# Improving a Nanobody Interface, One Swap at a Time

The target is zinc finger MYND domain-containing protein 12 from Neognathae, and the chain shown may be only one domain of it.

Target sequence: GQAQGKGDVDHQKADWVSIHQRICQLLIPIRTSPPFHLTEEESRHSTEQLEKRQKYIIDLAHRTAQEFILGGKHKEALPAALHALRFSAEVYGSDSVQLVPAYLLLAEASTGVGHLLEASKYLSQAQWIVLRTPDCSVAIQYKLHRSLGLLYAAEGNFEQALYHLAND

The site is mostly helical. Leu123, Leu131, Leu148 and Leu151 offer greasy surface, Trp128 and Tyr152 add aromatic rings, and Ser120, Ser124, Gln127, Gln160 and His164 supply polar groups. Arg132 brings a positive charge, and Pro134 sits in a nearby loop.

The binder is a nanobody, a single antibody domain that reaches its target mainly through three loops, CDR1 to CDR3. Residues are numbered sequentially along each chain, not by an antibody scheme.

Starting binder sequence: QVQLQESGGGLVQAGGSLRLSCAASGSISNLVHMDWDRQAPGKQRELVATIGSDGGTSYADSVKGRFTISRDNAKNTVYLQMNSLKPEDTAVYYCNAIIRGPGILLKGYWGQGTQVTVSS

Predicted complex (target, then binder):
């Protein structure tokens, strides 16, 4: 990602278009599911290949969204973060702790564009997953609490923002 | 503080039915979700059913059409009706409540669990 600037806008658009085209190319095999009559062994192998491609798409989408956020391009991060969430749900299930990073990206991007209600909804989903996941990693819990603090700060609730950042 | 107590577990033959209850002591007026999870010996805890504050429900594929989650706000209780039980439904069943705290913070509470055993 790059910092928001007039000269940087065209460069970041070209980078996003290139990344979007790569995501689309990776999706072609997923959308052309194998035909009927597959053996059990061929079906298992095809499923393994599809899952590996989906995980790669998740990682690409996540890194793309993160780069945009770091560059201050919160609006541009939203499509990539949505891809990360959707494919994470397909691979890991809609209730998996593996969805939390995508929810946190969506929350931060939404906060950056001033959509605080949407950010709150994403953080509610992340909190729900974390609160019901036994043995949730400390790293995920820390990132969640930091994201909560950032949203509180954006809402002007600095007492709650400091509490969450200090007590994590 | 909210405390949750599960009840209604027991031994039942395959094909039978059980109704689990999860009673909350304390206020659940700010309830966001009530969930039923289960854990069989040697396996990871699995989400079985969820009911949200709007009454929306969702179910694990393995129990769709057989299990029904419902809630009674006047009694601060959530139910899991389990029909057409199979031996693979044998597990400890836990309820989980997610309550809205200050601002955007959520708080979660678990019950102690109730054993369900389905014999063939």
């Amino acid at each position: 990602g790059q910092a928001q600037g007039k000269g940087d806008v065209d460069h970041q658009k070209a980078d996003w278009v290139s990344i979007h085209q790569r995501i689309c190319q990776l999706l072609i095999p997923i959308r052309t599911s194998p035909p009927f009559h597959l053996t059990e062994e061929e079906s298992r192998h095809s499923t393994e290949q599809l899952e590996k491609r989906q995980k790669y798409i998740i990682d690409l989408a996540h890194r793309t969204a993160q780069e945009f956020i770091l560059g201050g391009k919160h609006k541009e991060a939203l499509p990539a973060a949505l891809h990360a969430l959707r494919f994470s749900a397909e691979v890991y299930g809609s209730d998996s702790v593996q969805l939390v990073p995508a929810y946190l990206l969506l929350a931060e991007a939404s906060t950056g564009v001033g959509h605080l209600l949407e950010a709150s909804k994403y953080l509610s989903q992340a909190q729900w997953i974390v609160l019901r996941t036994p043995d949730c990693s400390v790293a995920i819990q820390y990132k969640l609490h930091r994201s909560l603090g950032l949203l509180y700060a954006a809402e002007g609730n600095f007492e709650q923002a400091l509490y969450h950042l200090a007590n994590d | 503080q909210v405390q949750l107590q599960e009840s209604g577990g027991g031994l039942v033959q395959a094909g039978g039915s059980l109704r689990l209850s999860c009673a909350a002591s304390g206020s659940i007026s700010n309830l966001v979700h009530m969930d039923w999870d289960r854990q069989a010996p040697g396996k990871q805890r699995e989400l079985v059913a969820t009911i949200g504050s709007d009454g929306g429900t969702s179910y694990a594929d393995s129990v769709k059409g057989r299990f029904t989650i419902s809630r009674d706000n006047a009694k601060n209780t959530v139910y899991l009706q389990m029909n057409s039980l199979k031996p693979e439904d044998t597990a400890v069943y836990y309820c989980n409540a997610i309550i809205r705290g200050p601002g955007i913070l959520l708080k979660g509470y678990w019950g102690q669990g109730t054993q369900v055993t389905v014999s063939s």

In the starting model, CDR1 places His33 against the target's Trp128, while Asp35 hydrogen-bonds to Trp128 and forms a salt bridge with Arg132. Framework residue Asp37 also pairs with Arg132, and Leu47 and Trp110 pack nearby. From CDR3, Ile98 covers Trp128 and Leu131, Ile104 fills a pocket of Leu148, Leu151 and Tyr152, and Leu106 rests on Ser124 and Gln127. The backbones of Pro102, Ile104 and Leu106 add hydrogen bonds.

Each variant below is built on the incumbent, the best design so far, and replaces it only if it is predicted to bind better. All structures are modelled and all verdicts are computed judgements of the interface; no experiment stands behind them.

## 1. Leu105→Met

This CDR3 swap leaves predicted binding about where it was, so the incumbent stays. Leu105 makes only slight contact with the target's Gln127, Tyr152 and His164. Met105 packs more firmly against His164. Both side chains are hydrophobic and similar in size, which probably explains why so little changes.

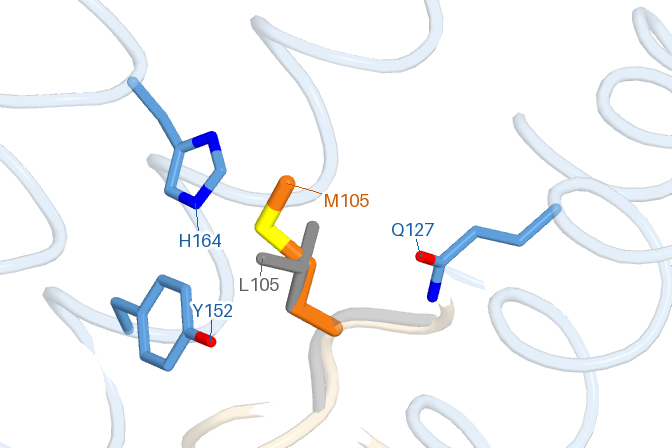
Leu105→Met, with the old side chain in gray, the new one in orange and the target's Gln127, Tyr152 and His164 in blue. These views use one predicted model apiece and draw its polar contacts as dashes; the text goes by what most predictions agree on, which may be fewer bonds.

## 2. Gly108→Asn

The variant carries a large predicted loss, and the incumbent is kept. Gly108, in CDR3, has no side chain and only grazes the target's Leu131. With Asn108 the modelling no longer settles on a trustworthy placement of the binder, so there are no new contacts to interpret. The old contact was minor, and it does not explain so large a drop.

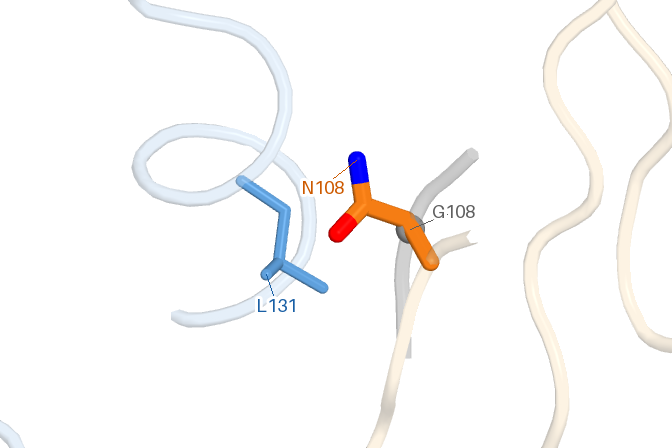
Gly108→Asn near the target's Leu131.

## 3. Asp35→Val

In CDR1, this swap is predicted to diminish binding severely; the incumbent holds. Asp35 hydrogen-bonds to the target's Trp128 and forms a salt bridge with Arg132. Val35 is uncharged and nonpolar, so it can replace neither interaction, a likely reason for the loss. The variant has no reliable modelled pose.

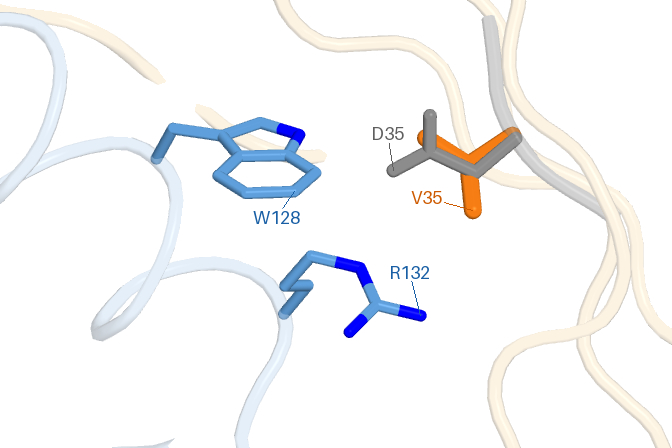
Asp35→Val, with the variant laid onto the earlier design's pose, beside the target's Trp128 and Arg132.

## 4. His33→Ser

Here the predicted gain is large, and the variant becomes the new incumbent. In CDR1, His33 packs its ring on the target's Trp128. Ser33 gives up that packing and hydrogen-bonds to Trp128 instead. Elsewhere, the binder's Leu105 now packs on Leu148. A small polar side chain seems to suit this spot, though one exchanged contact and one added contact hardly account for the full size of the gain.

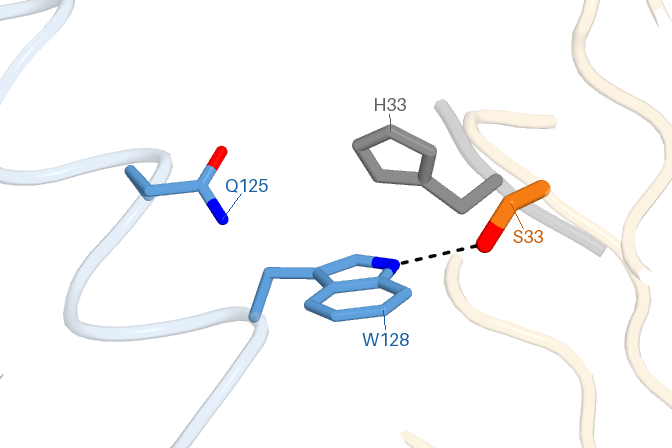
His33→Ser beside the target's Gln125 and Trp128.

## 5. Asp35→Arg

With Ser33 in place, position 35 is changed again, and the result is a large predicted loss. The incumbent stays. Asp35 now packs on the target's Arg132 as well as forming its salt bridge. Arg35 reverses the charge and sets positive against positive, so repulsion is a plausible cause. No dependable pose emerges for the variant.

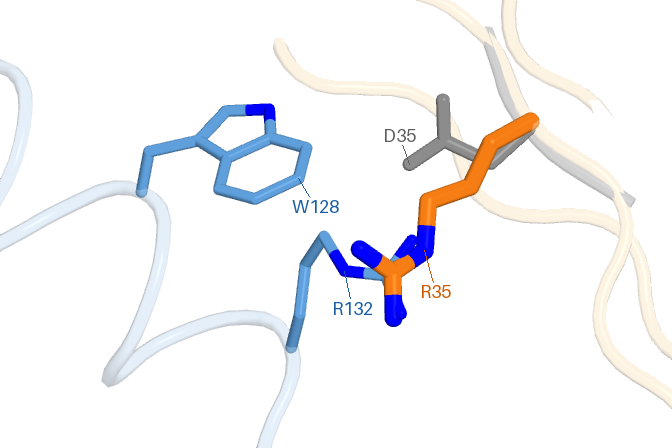
Asp35→Arg, with the variant laid onto the earlier design's pose, beside the target's Trp128 and Arg132.

## 6. Asp35→Tyr

This variant also falls far behind the incumbent in predicted binding, and it is not carried forward. Tyr35 has a hydroxyl group but no negative charge, and it is much bulkier than Asp35. Losing the salt bridge with the target's Arg132 while adding bulk may be what hurts. Once more the model gives no pose firm enough to show what the new side chain touches.

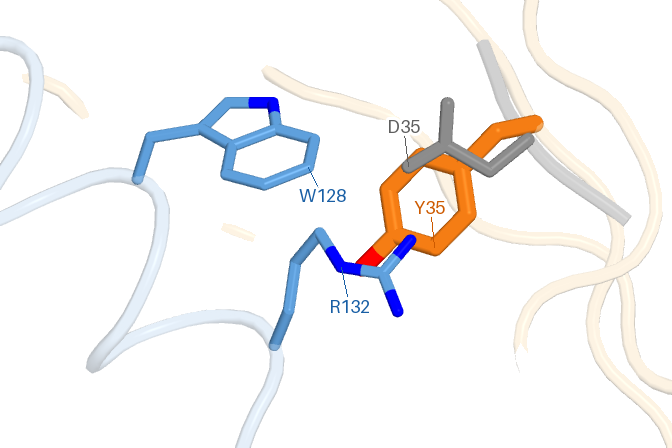
Asp35→Tyr, with the variant laid onto the earlier design's pose, beside the target's Trp128 and Arg132.

## 7. Asn96→Glu

The modelled interaction becomes much weaker with this CDR3 swap, and the incumbent remains. Asn96 lies at the edge of the target's Leu131 and Arg132, and Glu96 makes the same slight contact. The changes are in its neighbors: Asp35 loses both its packing and its salt bridge with Arg132, and Asp37 loses its salt bridge too. The binder's Thr50 picks up a hydrogen bond and packing on Arg132. Losing two charge pairs probably outweighs that compensation.

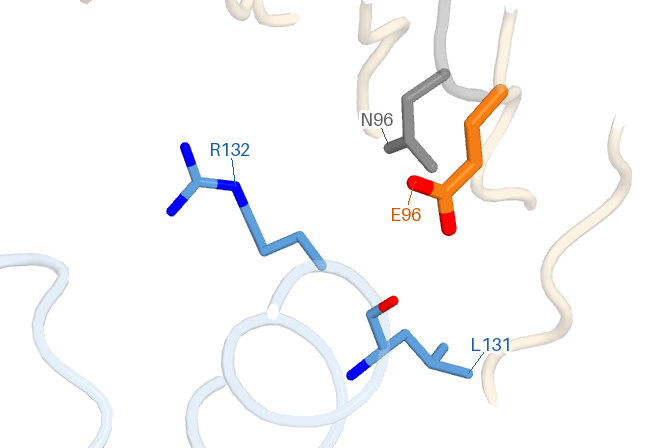
Asn96→Glu near the target's Leu131 and Arg132.

## 8. Leu105→Asp

This swap is predicted to boost binding plainly, and the variant takes over as incumbent. In CDR3, Leu105 packs on the target's Leu148 and His164. Asp105 keeps the His164 contact, adds packing on Tyr152, and hydrogen-bonds through its side chain to Tyr152, Gln160 and His164. Its backbone bonds to Tyr152 as well. The backbones of Pro102 and Ile104 also gain hydrogen bonds to Tyr152, while Ile104 trades packing on Leu151 for packing on Ser120. A polar, charged side chain likely fits because the target residues around it are themselves polar.

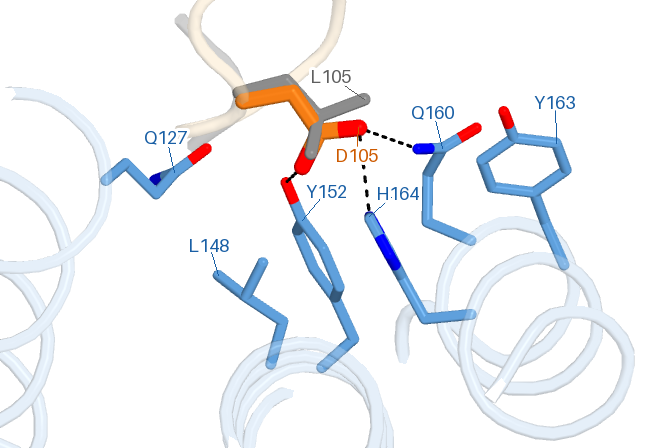
Leu105→Asp among the target's Gln127, Leu148, Tyr152, Gln160, Tyr163 and His164.

## 9. Asp105→Val

The same position now receives a small hydrophobic residue, and the predicted loss is large. The incumbent keeps Asp105. Val105 makes only faint contact with the target's Gln127, Tyr152 and His164, and every hydrogen bond made by Asp105 disappears. Ile104 goes back to packing on Leu151 and leaves Ser120. The likely reason is simple: valine's side chain cannot hydrogen-bond to the polar groups that aspartate engages.

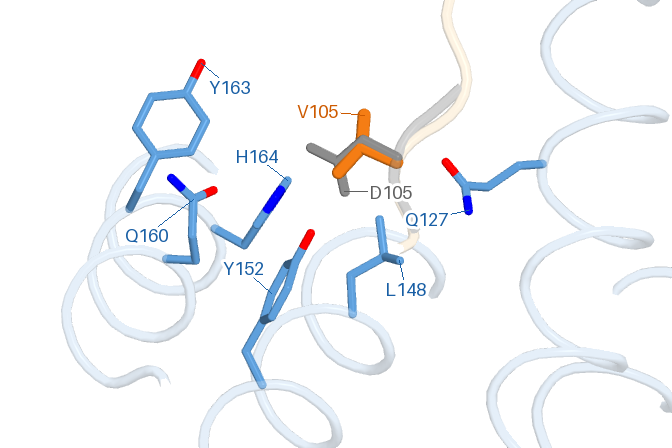
Asp105→Val among the target's Gln127, Leu148, Tyr152, Gln160, Tyr163 and His164.

## 10. Asp35→Phe

Binding is predicted to diminish plainly, so this variant is set aside. Phe35 still packs on the target's Arg132 but has no charge with which to form the salt bridge. Other contacts shift too: Ser33 packs on Trp128 instead of hydrogen-bonding to it, Asp37 loses its salt bridge with Arg132, and Trp110 no longer packs there. New packing by Pro102 on Gln160 and by Leu106 on Leu131 does not make up the difference. Packing alone appears to be a poor substitute for a polar partner to Arg132.

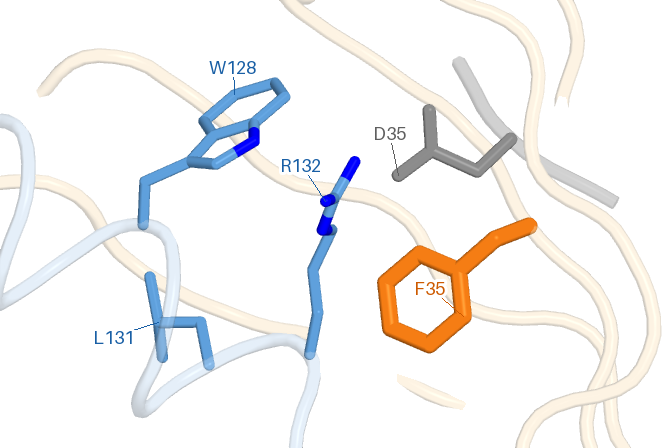
Asp35→Phe beside the target's Trp128, Leu131 and Arg132.

## 11. Gly108→Lys

Predicted binding barely moves, and the incumbent stays. Lys108 reaches the target's Leu131, packing on it and hydrogen-bonding to its backbone. Thr50 gains contacts with Arg132, and the binder's Arg100 bonds to Ser124. Against that, Asp37 loses its salt bridge with Arg132, Arg45 its packing on Pro134, and Pro102 its backbone bond to Tyr152. Gains and losses may roughly cancel. Since the larger lysine is tolerated here, size alone cannot explain the poor showing of Asn108.

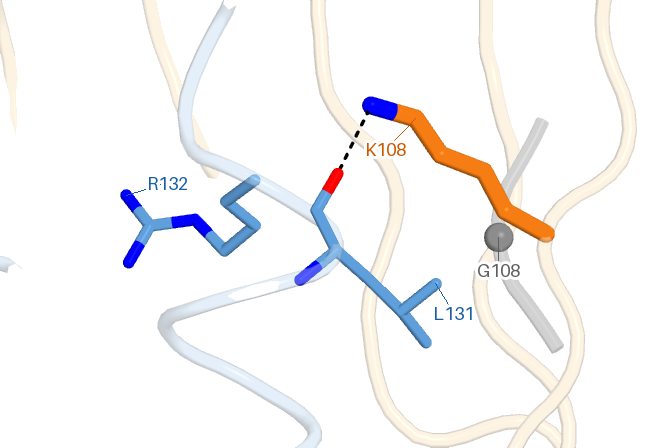
Gly108→Lys near the target's Leu131 and Arg132.

## 12. Leu106→Met

This CDR3 variant is predicted to bind about as well as the incumbent, which is retained. Leu106 packs on the target's Gln127 and Trp128, and its backbone hydrogen-bonds to Gln127. Met106 keeps the backbone bond and the Gln127 packing but exchanges Trp128 for Ser124. One flexible hydrophobic side chain replaces another, which fits the near-neutral result.

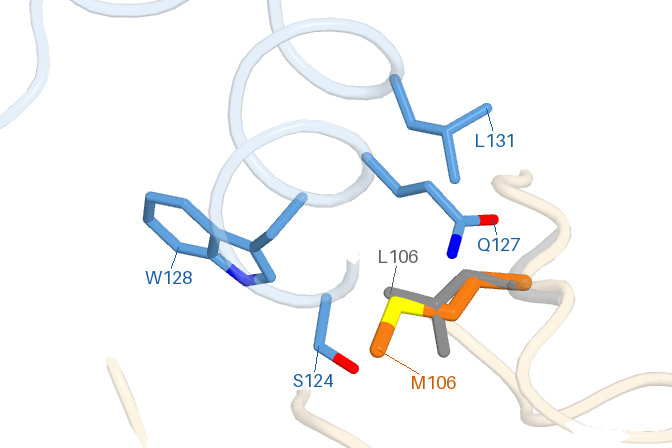
Leu106→Met among the target's Ser124, Gln127, Trp128 and Leu131.

## 13. Pro102→Leu

There is no real change in predicted binding, and the incumbent carries on. Pro102, in CDR3, contributes a backbone hydrogen bond to the target's Tyr152. Leu102 preserves it and adds packing on Gln160, while Ile104 gains packing on Leu151. The extra contacts bring no clear predicted benefit, and the model does not show why.

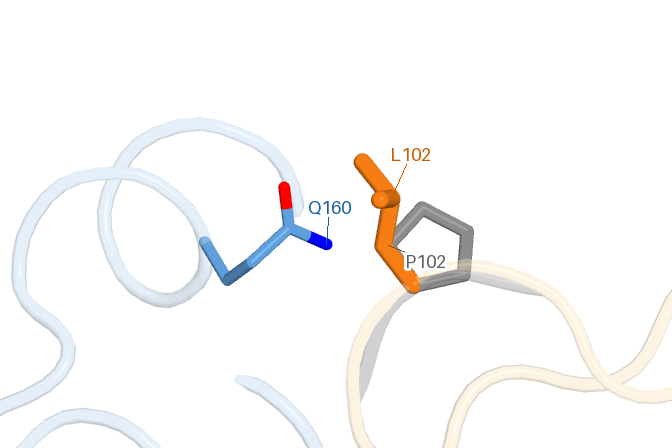
Pro102→Leu beside the target's Gln160.

## 14. Pro102→Trp

A far larger side chain at the same position also leaves the prediction level, so the incumbent is unchanged. Trp102 keeps the backbone bond to the target's Tyr152 and packs on Tyr152, Asn157 and Gln160. The main interaction here comes from the backbone, which may be why the choice of side chain matters so little.

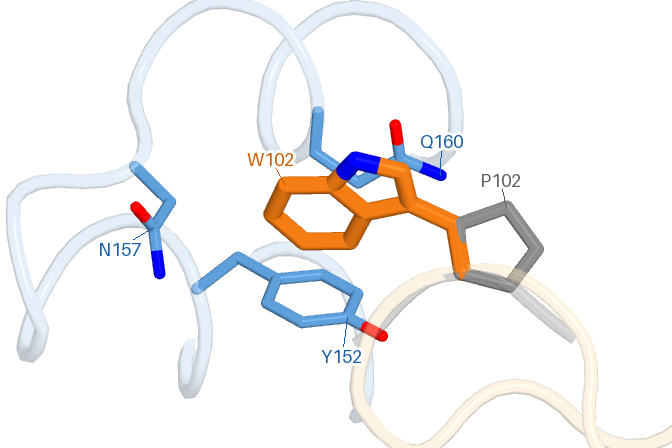
Pro102→Trp beside the target's Tyr152, Asn157 and Gln160.

## 15. Asp35→Gln

This variant shows a plain predicted gain and becomes the incumbent. Gln35 loses the negative charge, and with it the salt bridge, but it hydrogen-bonds to the target's Arg132 and still packs on it. Asp37 loses its salt bridge too. In exchange, the side chain of Asn96 bonds to the backbone of Leu131, Pro102 packs on Gln160, and Trp110 packs on Pro134. An uncharged side chain that can still hydrogen-bond to Arg132 appears to serve here, although the added contacts elsewhere may share in the gain.

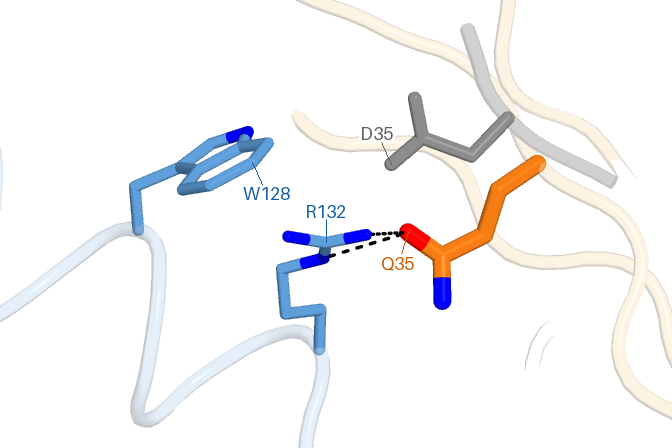
Asp35→Gln beside the target's Trp128 and Arg132.

## 16. Leu106→Ser

The predicted loss is large, and the incumbent keeps Leu106. Ser106 retains the backbone bond to the target's Gln127 and gains a hydrogen bond to Trp128, but the packing on both residues is gone. Ser33 and Gln35 also lose their hydrogen bonds to Trp128 and Arg132, and Pro102 loses its packing on Gln160. New contacts from Val32, Ile104 and Asp105 do not rescue the variant. Serine is probably too small and too polar to replace leucine's hydrophobic cover.

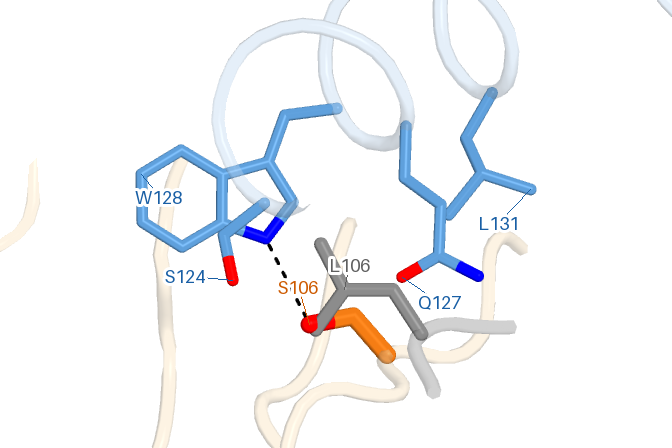
Leu106→Ser among the target's Ser124, Gln127, Trp128 and Leu131.

## 17. Pro102→Leu, with Gln35 present

Tested on the newer incumbent, this swap again makes next to no difference to predicted binding, and Pro102 stays. Both side chains pack on the target's Gln160, and both backbones bond to Tyr152. Ile104 gains packing on Leu151. With the local contacts so alike, a level result is unsurprising.

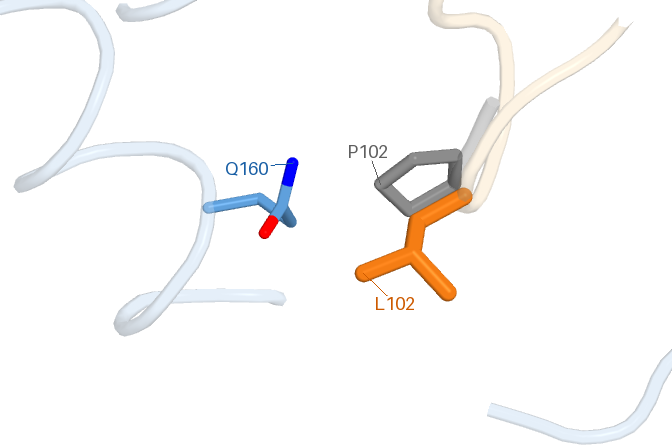
Pro102→Leu beside the target's Gln160, with the old binder laid onto the new pose.

## The design that comes out ahead

The best design overall is the incumbent with Ser33, Gln35 and Asp105, which together give a large predicted gain over the starting binder. Its modelled interface is confident.

Final binder sequence: QVQLQESGGGLVQAGGSLRLSCAASGSISNLVSMQWDRQAPGKQRELVATIGSDGGTSYADSVKGRFTISRDNAKNTVYLQMNSLKPEDTAVYYCNAIIRGPGIDLKGYWGQGTQVTVSS

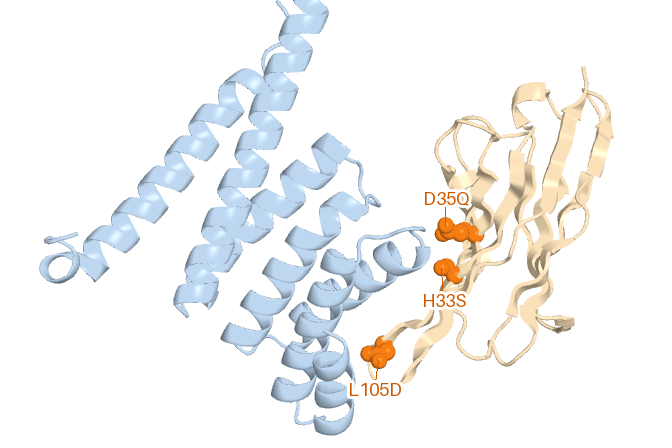
The whole final complex, with the target in pale blue, the binder in pale orange and the side chains that differ from the start as orange spheres.

## What this target wants from a binder

The predictions favor a polar CDR1 facing Trp128 and Arg132. At position 33, small, hydrogen-bonding serine is preferred to histidine, the only alternative seen. At position 35, the side chain should hydrogen-bond to Arg132: glutamine does best, aspartate is workable, and valine, phenylalanine, tyrosine and arginine all lose ground.

In CDR3, position 105 favors aspartate, which can engage Tyr152, Gln160 and His164. Leucine and methionine are weaker choices there, and valine in place of aspartate is costly. Position 106 calls for a hydrophobic side chain over Gln127 and Trp128; leucine and methionine are about equal, while serine fails. Ile98 and Ile104 supply further greasy contact in the final model, though neither has been varied.

Position 102 is permissive, as its backbone bond to Tyr152 survives with proline, leucine or tryptophan. Position 108 accepts glycine or lysine but not asparagine, for reasons the contacts leave open. At position 96, glutamate is best avoided: it coincides with the loss of the binder's acidic contacts to Arg132, although that was tested only while Asp35 was present.

The broad lesson is to match each patch in kind, with polar groups for Arg132 and the Tyr152, Gln160 and His164 cluster, and hydrophobic cover beside Trp128. Counting contacts is not enough, since several variants gain them with no predicted benefit.